# Recognition of archaeal ribosomal protein uL13 by a nanobody

A surface rich in lysine and arginine poses a problem for any binder: its flexible, charged side chains are well solvated, and burying them carries a cost. The site considered here, on the archaeal large ribosomal subunit protein uL13, mixed such residues with nonpolar ones across helices and loops.

Target sequence: MTVIDGTDLVLGRMSSHIAKRLLNGEKIDLVNAERVVIIGREESATQKFRKRIELAQKGNPEKGPKYPRMPDKIVKLSIRGMLPFKKSRGRKAFENLKTHIGVPKELEKENMETVEEAKKDLERQYIRMAKLSRQLGARWH

Starting nanobody (VHH) sequence: DVQLQESGGGLVQAGGSLRLSCAASGSISNFEMQGWWRQAPGKEREFVARITHDGDTGLADSVKGRFTISIDSAENTLALQMNRLKPEDTAVYYCFAVTFDFYWGQGTQVTVSS

Residues are numbered sequentially along each chain, not by an antibody scheme. Every structure and outcome below was computed, and none was measured. The starting nanobody, the first running best, had no reliable predicted position on the target.

Round 1. T52D put a carboxylate in place of a CDR2 threonine that had no assignable contacts. The mutation was disfavored by the calculation and dropped. The binder still lacked a reliable position, so no contact explained the result.

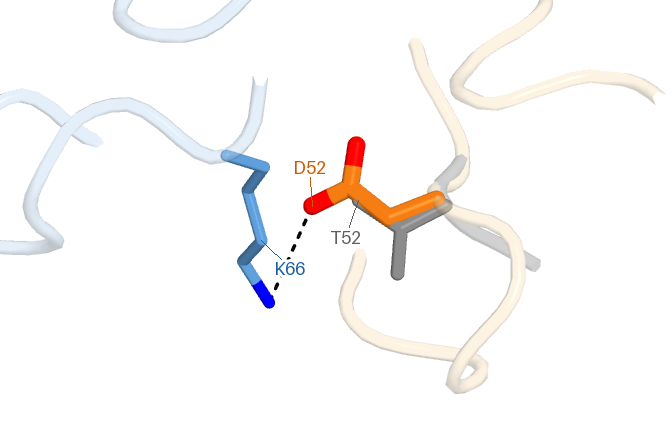
T52D near target Lys66, with the old binder laid onto the new pose; in close-ups the old side chain is gray, the new one orange and target residues blue. Here and below, any dashes link polar atoms that lie close in one sampled model; the text goes by what most predictions agree on, which may be fewer bonds.

Round 2. E32F in CDR1 was combined with T99N and F100I in CDR3, none of the old residues having defined partners. The predicted effect was strongly positive, and this became the running best. Binder Phe32 lay against target Pro65, Lys66, Tyr67 and Leu77. The binder's Asn99 hydrogen-bonded to the backbone of target Leu77 and, through its own backbone, to target Tyr67. Binder Ile100 nestled against target Leu11, Leu77 and Ser78, its backbone bonding to target Arg52. Together they probably covered a nonpolar patch while satisfying nearby polar groups, though no single mutation could be credited.

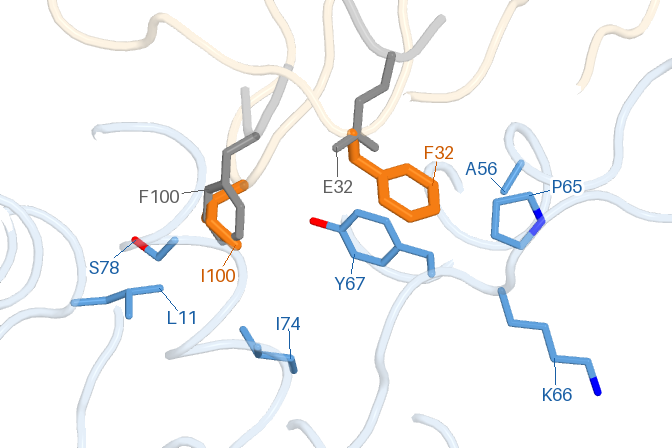
F100I and E32F among target Leu11, Pro65, Lys66, Tyr67, Ile74 and Ser78.

Round 3. D56K, G58I and V98M were made together. Binder Asp56 had touched target Gly64, Gly58 had grazed the target's Lys58–Asn60 loop, and Val98 had rested on target Arg52. The variant was predicted to bind more weakly and was set aside. Met98 additionally reached target Ala56 and Tyr67, Ile58 met the loop, and binder Asp101 paired with target Arg52. However, Lys56 found no steady partner and binder Phe47 left target Leu55. Reversing a charge beside a basic surface may have outweighed the gains.

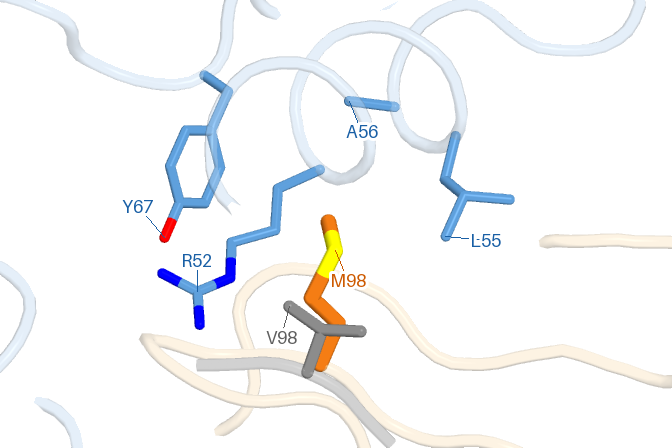
V98M beside target Arg52, Leu55, Ala56 and Tyr67.

Round 4. H53W, G58D and N99I replaced a CDR2 histidine lying on target Arg80, the glycine near target Gly59, and the asparagine bonded to target Tyr67 and Leu77. The calculation strongly disfavored the set. No dependable complex remained, leaving the three effects unresolved.

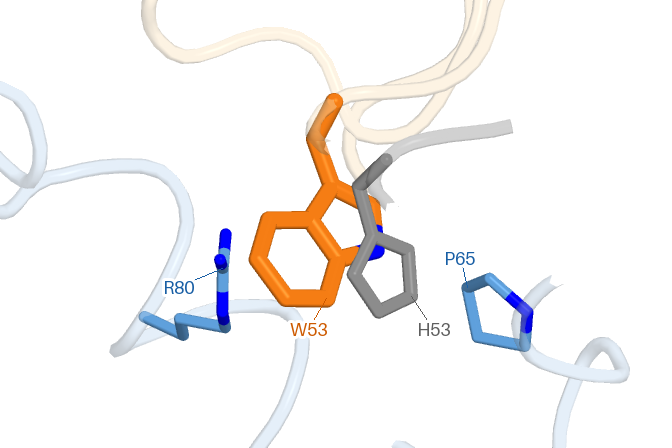
H53W beside target Pro65 and Arg80.

Round 5. N99Y and D101E altered that same CDR3 asparagine and an aspartate that only brushed target Arg52. Much weaker binding was predicted. The binder could no longer be placed reliably; a disturbed CDR3 conformation was one possible cause.

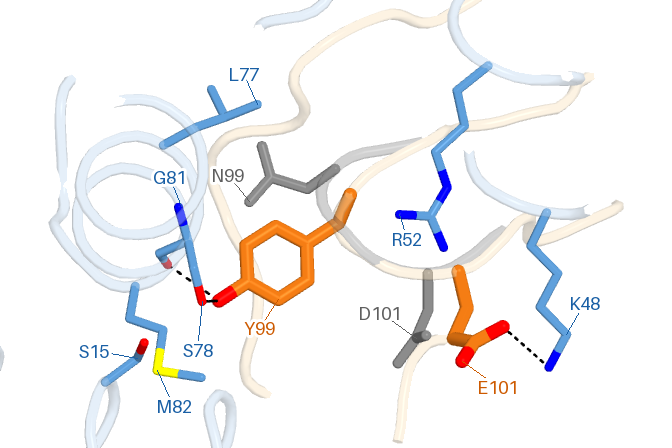
N99Y and D101E with target Lys48, Arg52, Leu77, Ser78, Gly81 and Met82.

Round 6. N30Q lengthened a CDR1 residue that touched target Phe85 and shared a backbone hydrogen bond with target Gly81, while D56Q neutralized the aspartate beside target Gly64. The predicted effect was negative. Gln56 kept its contact, but Gln30 merely rested on Gly81. Binder Ser29 gained a bond to target Arg80 while losing those to Gly81 and Leu83, suggesting that CDR1 had slipped along the target backbone.

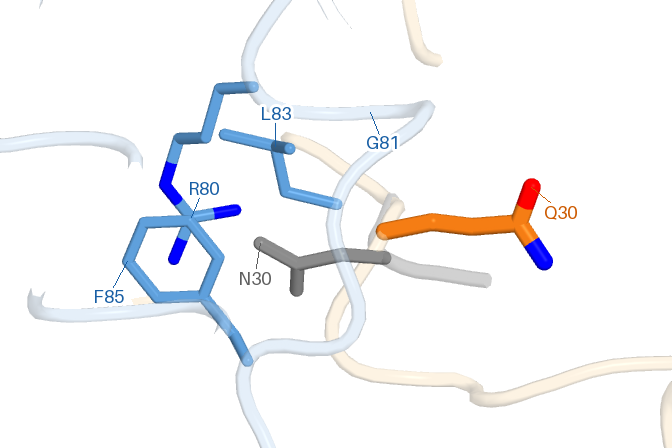
N30Q near target Arg80, Gly81, Leu83 and Phe85.

Round 7. R50L, T57Q and I100V changed a CDR2 arginine bonded to the backbone of target Leu55, Ala56 and Lys58, a threonine skimming target Asn60, and the isoleucine against target Leu11, Leu77 and Ser78. The calculation heavily disfavored them and gave no trustworthy arrangement. Leucine cannot make arginine's side-chain hydrogen bonds, and valine fills less space than isoleucine, so either loss could have contributed.

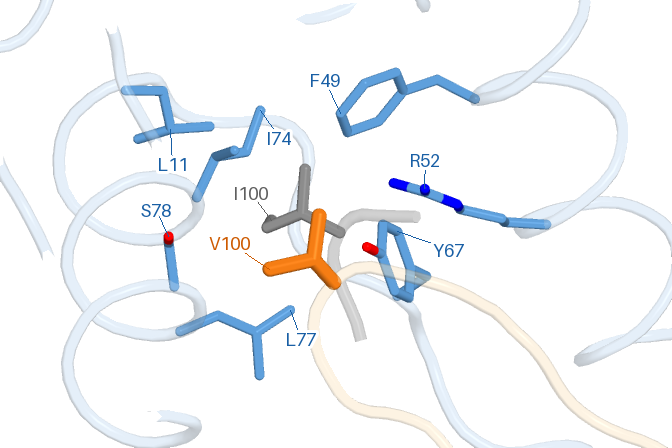
I100V among target Leu11, Phe49, Tyr67, Ile74, Leu77 and Ser78.

Round 8. H53W alone replaced the histidine on target Arg80. The variant was predicted to bind far more weakly, and the round 2 design remained the running best. Tryptophan by itself abolished the defined complex, perhaps because its fused rings did not fit there. It could therefore have sufficed to cause the result of round 4.

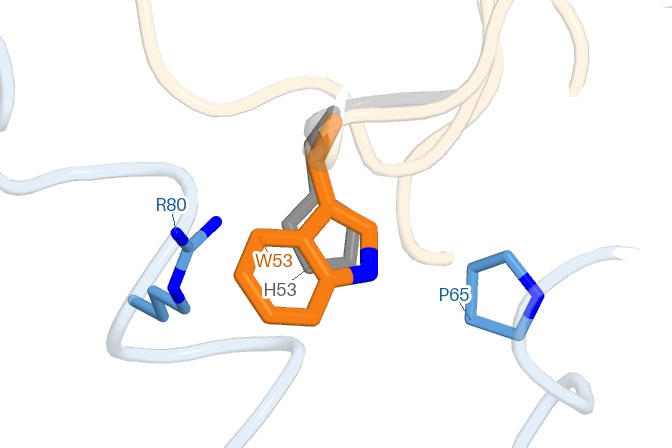
H53W near target Pro65 and Arg80, with the variant laid onto the earlier design's pose.

Round 9. N30D, N99F and D101Y changed residues that had bonded to target Gly81, bonded to target Tyr67 and Leu77, and lightly touched target Arg52, respectively. A large negative effect was predicted. Without a credible complex to inspect, the cause could not be assigned.

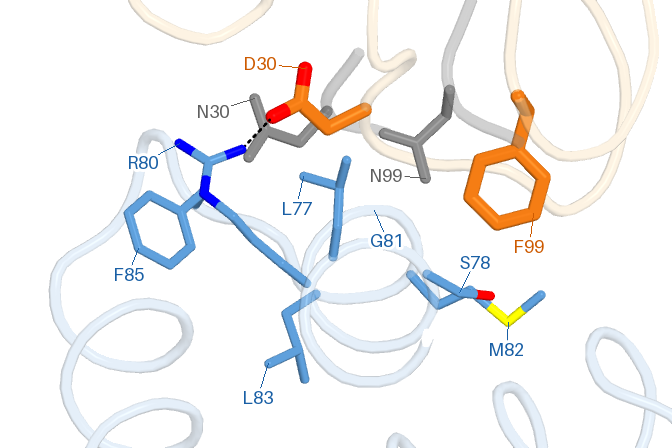
N99F and N30D with target Leu77, Ser78, Arg80, Gly81, Met82 and Phe85.

Round 10. F102E exchanged a CDR3 phenylalanine resting on target Leu55 for glutamate. It was favored by the calculation and joined the running best. Glu102 made only glancing contact with target Arg52, so direct contacts did not explain the gain. Longer-range attraction to the basic surface was a plausible reason.

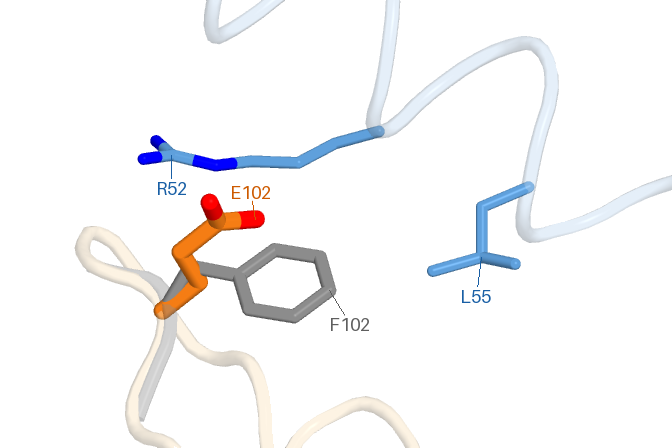
F102E beside target Arg52 and Leu55.

Round 11. R50S and N99W replaced the arginine bonded to the backbone of target Leu55, Ala56 and Lys58 and the asparagine bonded to target Tyr67 and Leu77. The variant was predicted to bind more weakly and was not kept. Trp99 preserved both hydrogen bonds and also touched target Ser78, Gly81 and Met82, so bulk could be accommodated there. Ser50 bonded only to the backbone of target Gly59, making the loss of arginine's reach the likelier, though unisolated, cause.

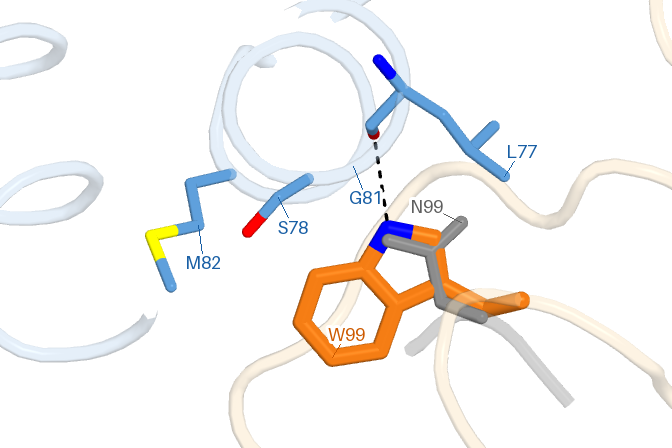
N99W against target Leu77, Ser78, Gly81 and Met82.

Round 12. G58Y and V98L enlarged the glycine at the edge of the target's Lys58–Asn60 loop and the valine on target Arg52. Predicted binding was essentially unchanged, and the running best stood. Tyr58 bonded to the backbone of target Gly59, and Leu98 extended to target Ala56 and Tyr67. Losses elsewhere may have offset this: binder Met33 left target Arg52 and Leu55, and binder Arg50 lost its bond to target Ala56.

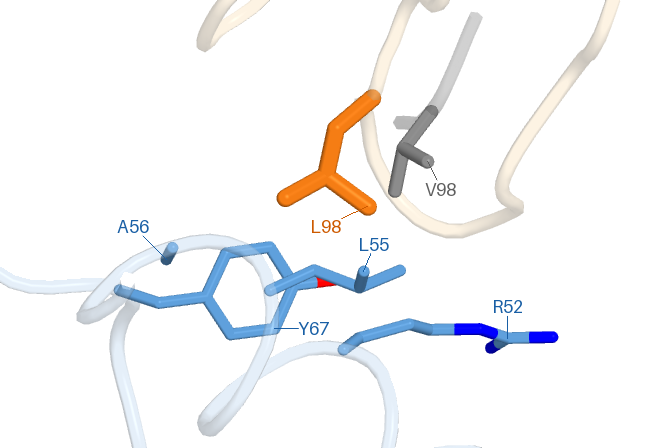
V98L beside target Arg52, Leu55, Ala56 and Tyr67.

Round 13. E102K reversed the charge of the glutamate near target Arg52. The predicted effect was strongly negative, and the binder lost its defined position. Repulsion from the basic site would fit the order seen at this position: glutamate, then phenylalanine, then lysine.

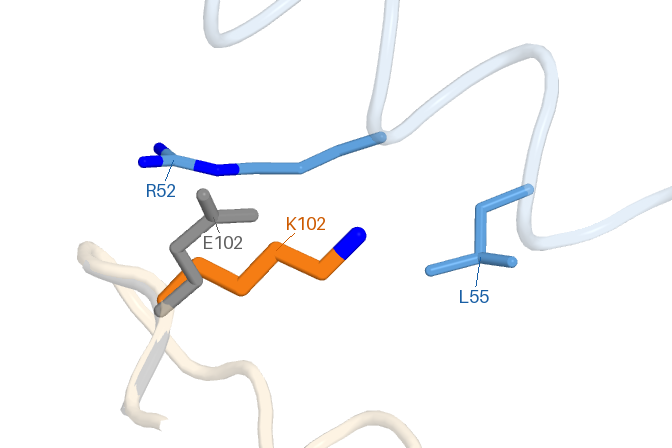
E102K near target Arg52 and Leu55, with the variant laid onto the earlier design's pose.

Round 14. H53W and E102V replaced the histidine on target Arg80 and the glutamate near target Arg52. The pair was strongly disfavored by the calculation, leaving no reliable complex. Tryptophan had done as much alone, so little could be inferred about valine.

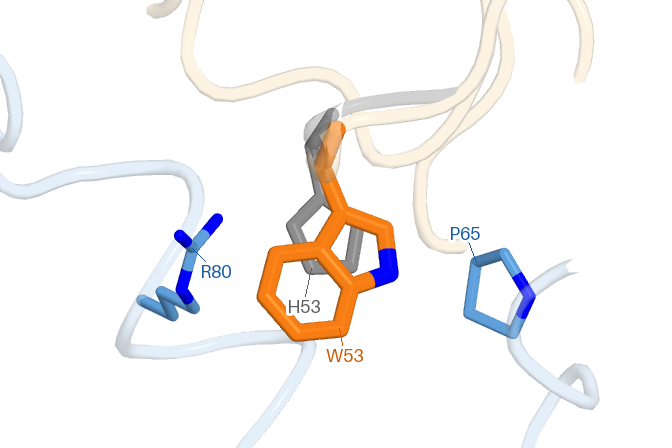
H53W by target Pro65 and Arg80, with the variant superposed on the earlier design's pose.

Round 15. I28L and V98M changed a CDR1 isoleucine against target Gly81 and Met82 and the valine on target Arg52. Weaker binding was predicted, and neither was retained. Leu28 kept the same partners and Met98 added target Tyr67, but binder Asn30 lost its backbone bond to target Gly81, and binder Met33 left target Arg52. Even conservative changes apparently unsettled their neighbors.

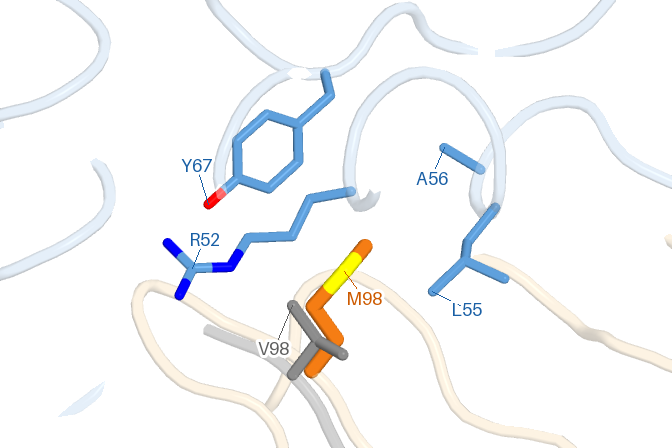
V98M with target Arg52, Leu55, Ala56 and Tyr67.

Round 16. S27D replaced a CDR1 serine in faint contact with target Gly81 and Met82. The predicted effect was about neutral, and the mutation was not carried forward. Asp27 touched target Lys86, but binder Ser29 and Asn30 lost their backbone bonds to target Gly81, possibly cancelling any electrostatic benefit.

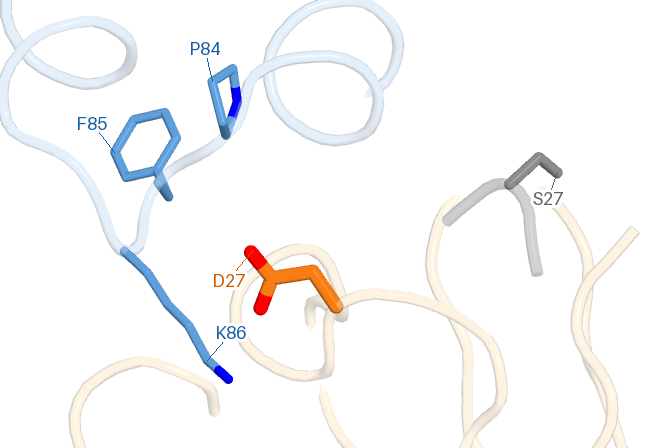
S27D near target Pro84, Phe85 and Lys86, with the old binder laid onto the new pose.

Round 17. H53Y and V98L replaced the histidine on target Arg80 and the valine on target Arg52. The variant was predicted to bind more tightly and became the running best. Tyr53 spanned target Pro65 and Arg80, while Leu98 touched target Arg52, Ala56 and Tyr67. The backbone of binder Ile100 gained a bond to target Tyr67, although the losses of round 12 recurred. Tyrosine's single ring may have fitted where tryptophan did not, but neither mutation was tested alone.

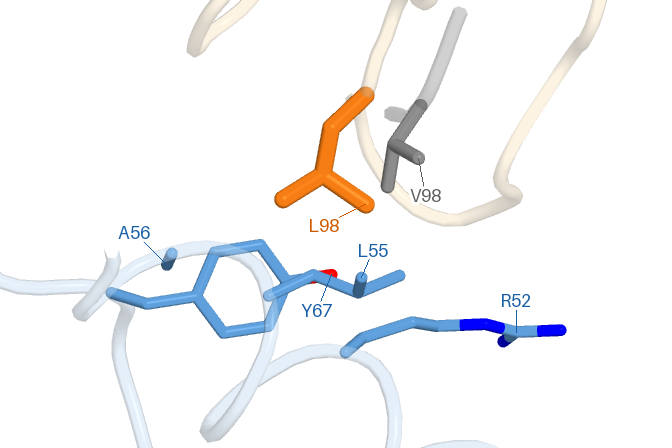
V98L among target Arg52, Leu55, Ala56 and Tyr67.

The best design overall carried E32F, H53Y, V98L, T99N, F100I and F102E. It had a confidently modelled interface and was predicted to bind far more tightly than the start.

Final sequence: DVQLQESGGGLVQAGGSLRLSCAASGSISNFFMQGWWRQAPGKEREFVARITYDGDTGLADSVKGRFTISIDSAENTLALQMNRLKPEDTAVYYCFALNIDEYWGQGTQVTVSS

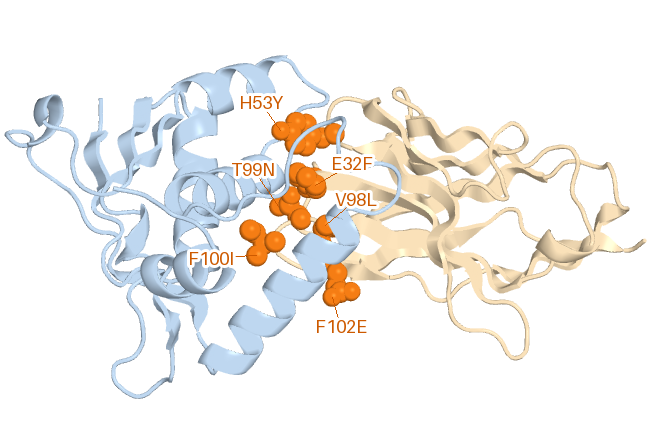
The final complex, with the target pale blue, the binder pale orange and side chains that differ from the start as orange spheres.

The predictions favored a binder that covered target Leu11, Pro65, Tyr67 and Leu77 with an aromatic ring at position 32 and branched aliphatic side chains at 98 and 100, with tyrosine at 53 against target Pro65 and Arg80. Around this core they favored hydrogen bonds to the target backbone: binder Ser29 and Asn30 to target Gly81, binder Asn99 to target Leu77, and the long binder Arg50 to the target's Lys58–Asn60 loop. Acidic residues suited CDR3, where Asp101 and Glu102 ended in salt bridges with target Arg52 and Lys51, respectively. The clearest things to avoid in the binder were tryptophan at 53 and lysine at 102. Combined mutations also argued, less directly, against removing its Arg50 or Asp56, or trading CDR1 backbone bonds for extra side-chain contact.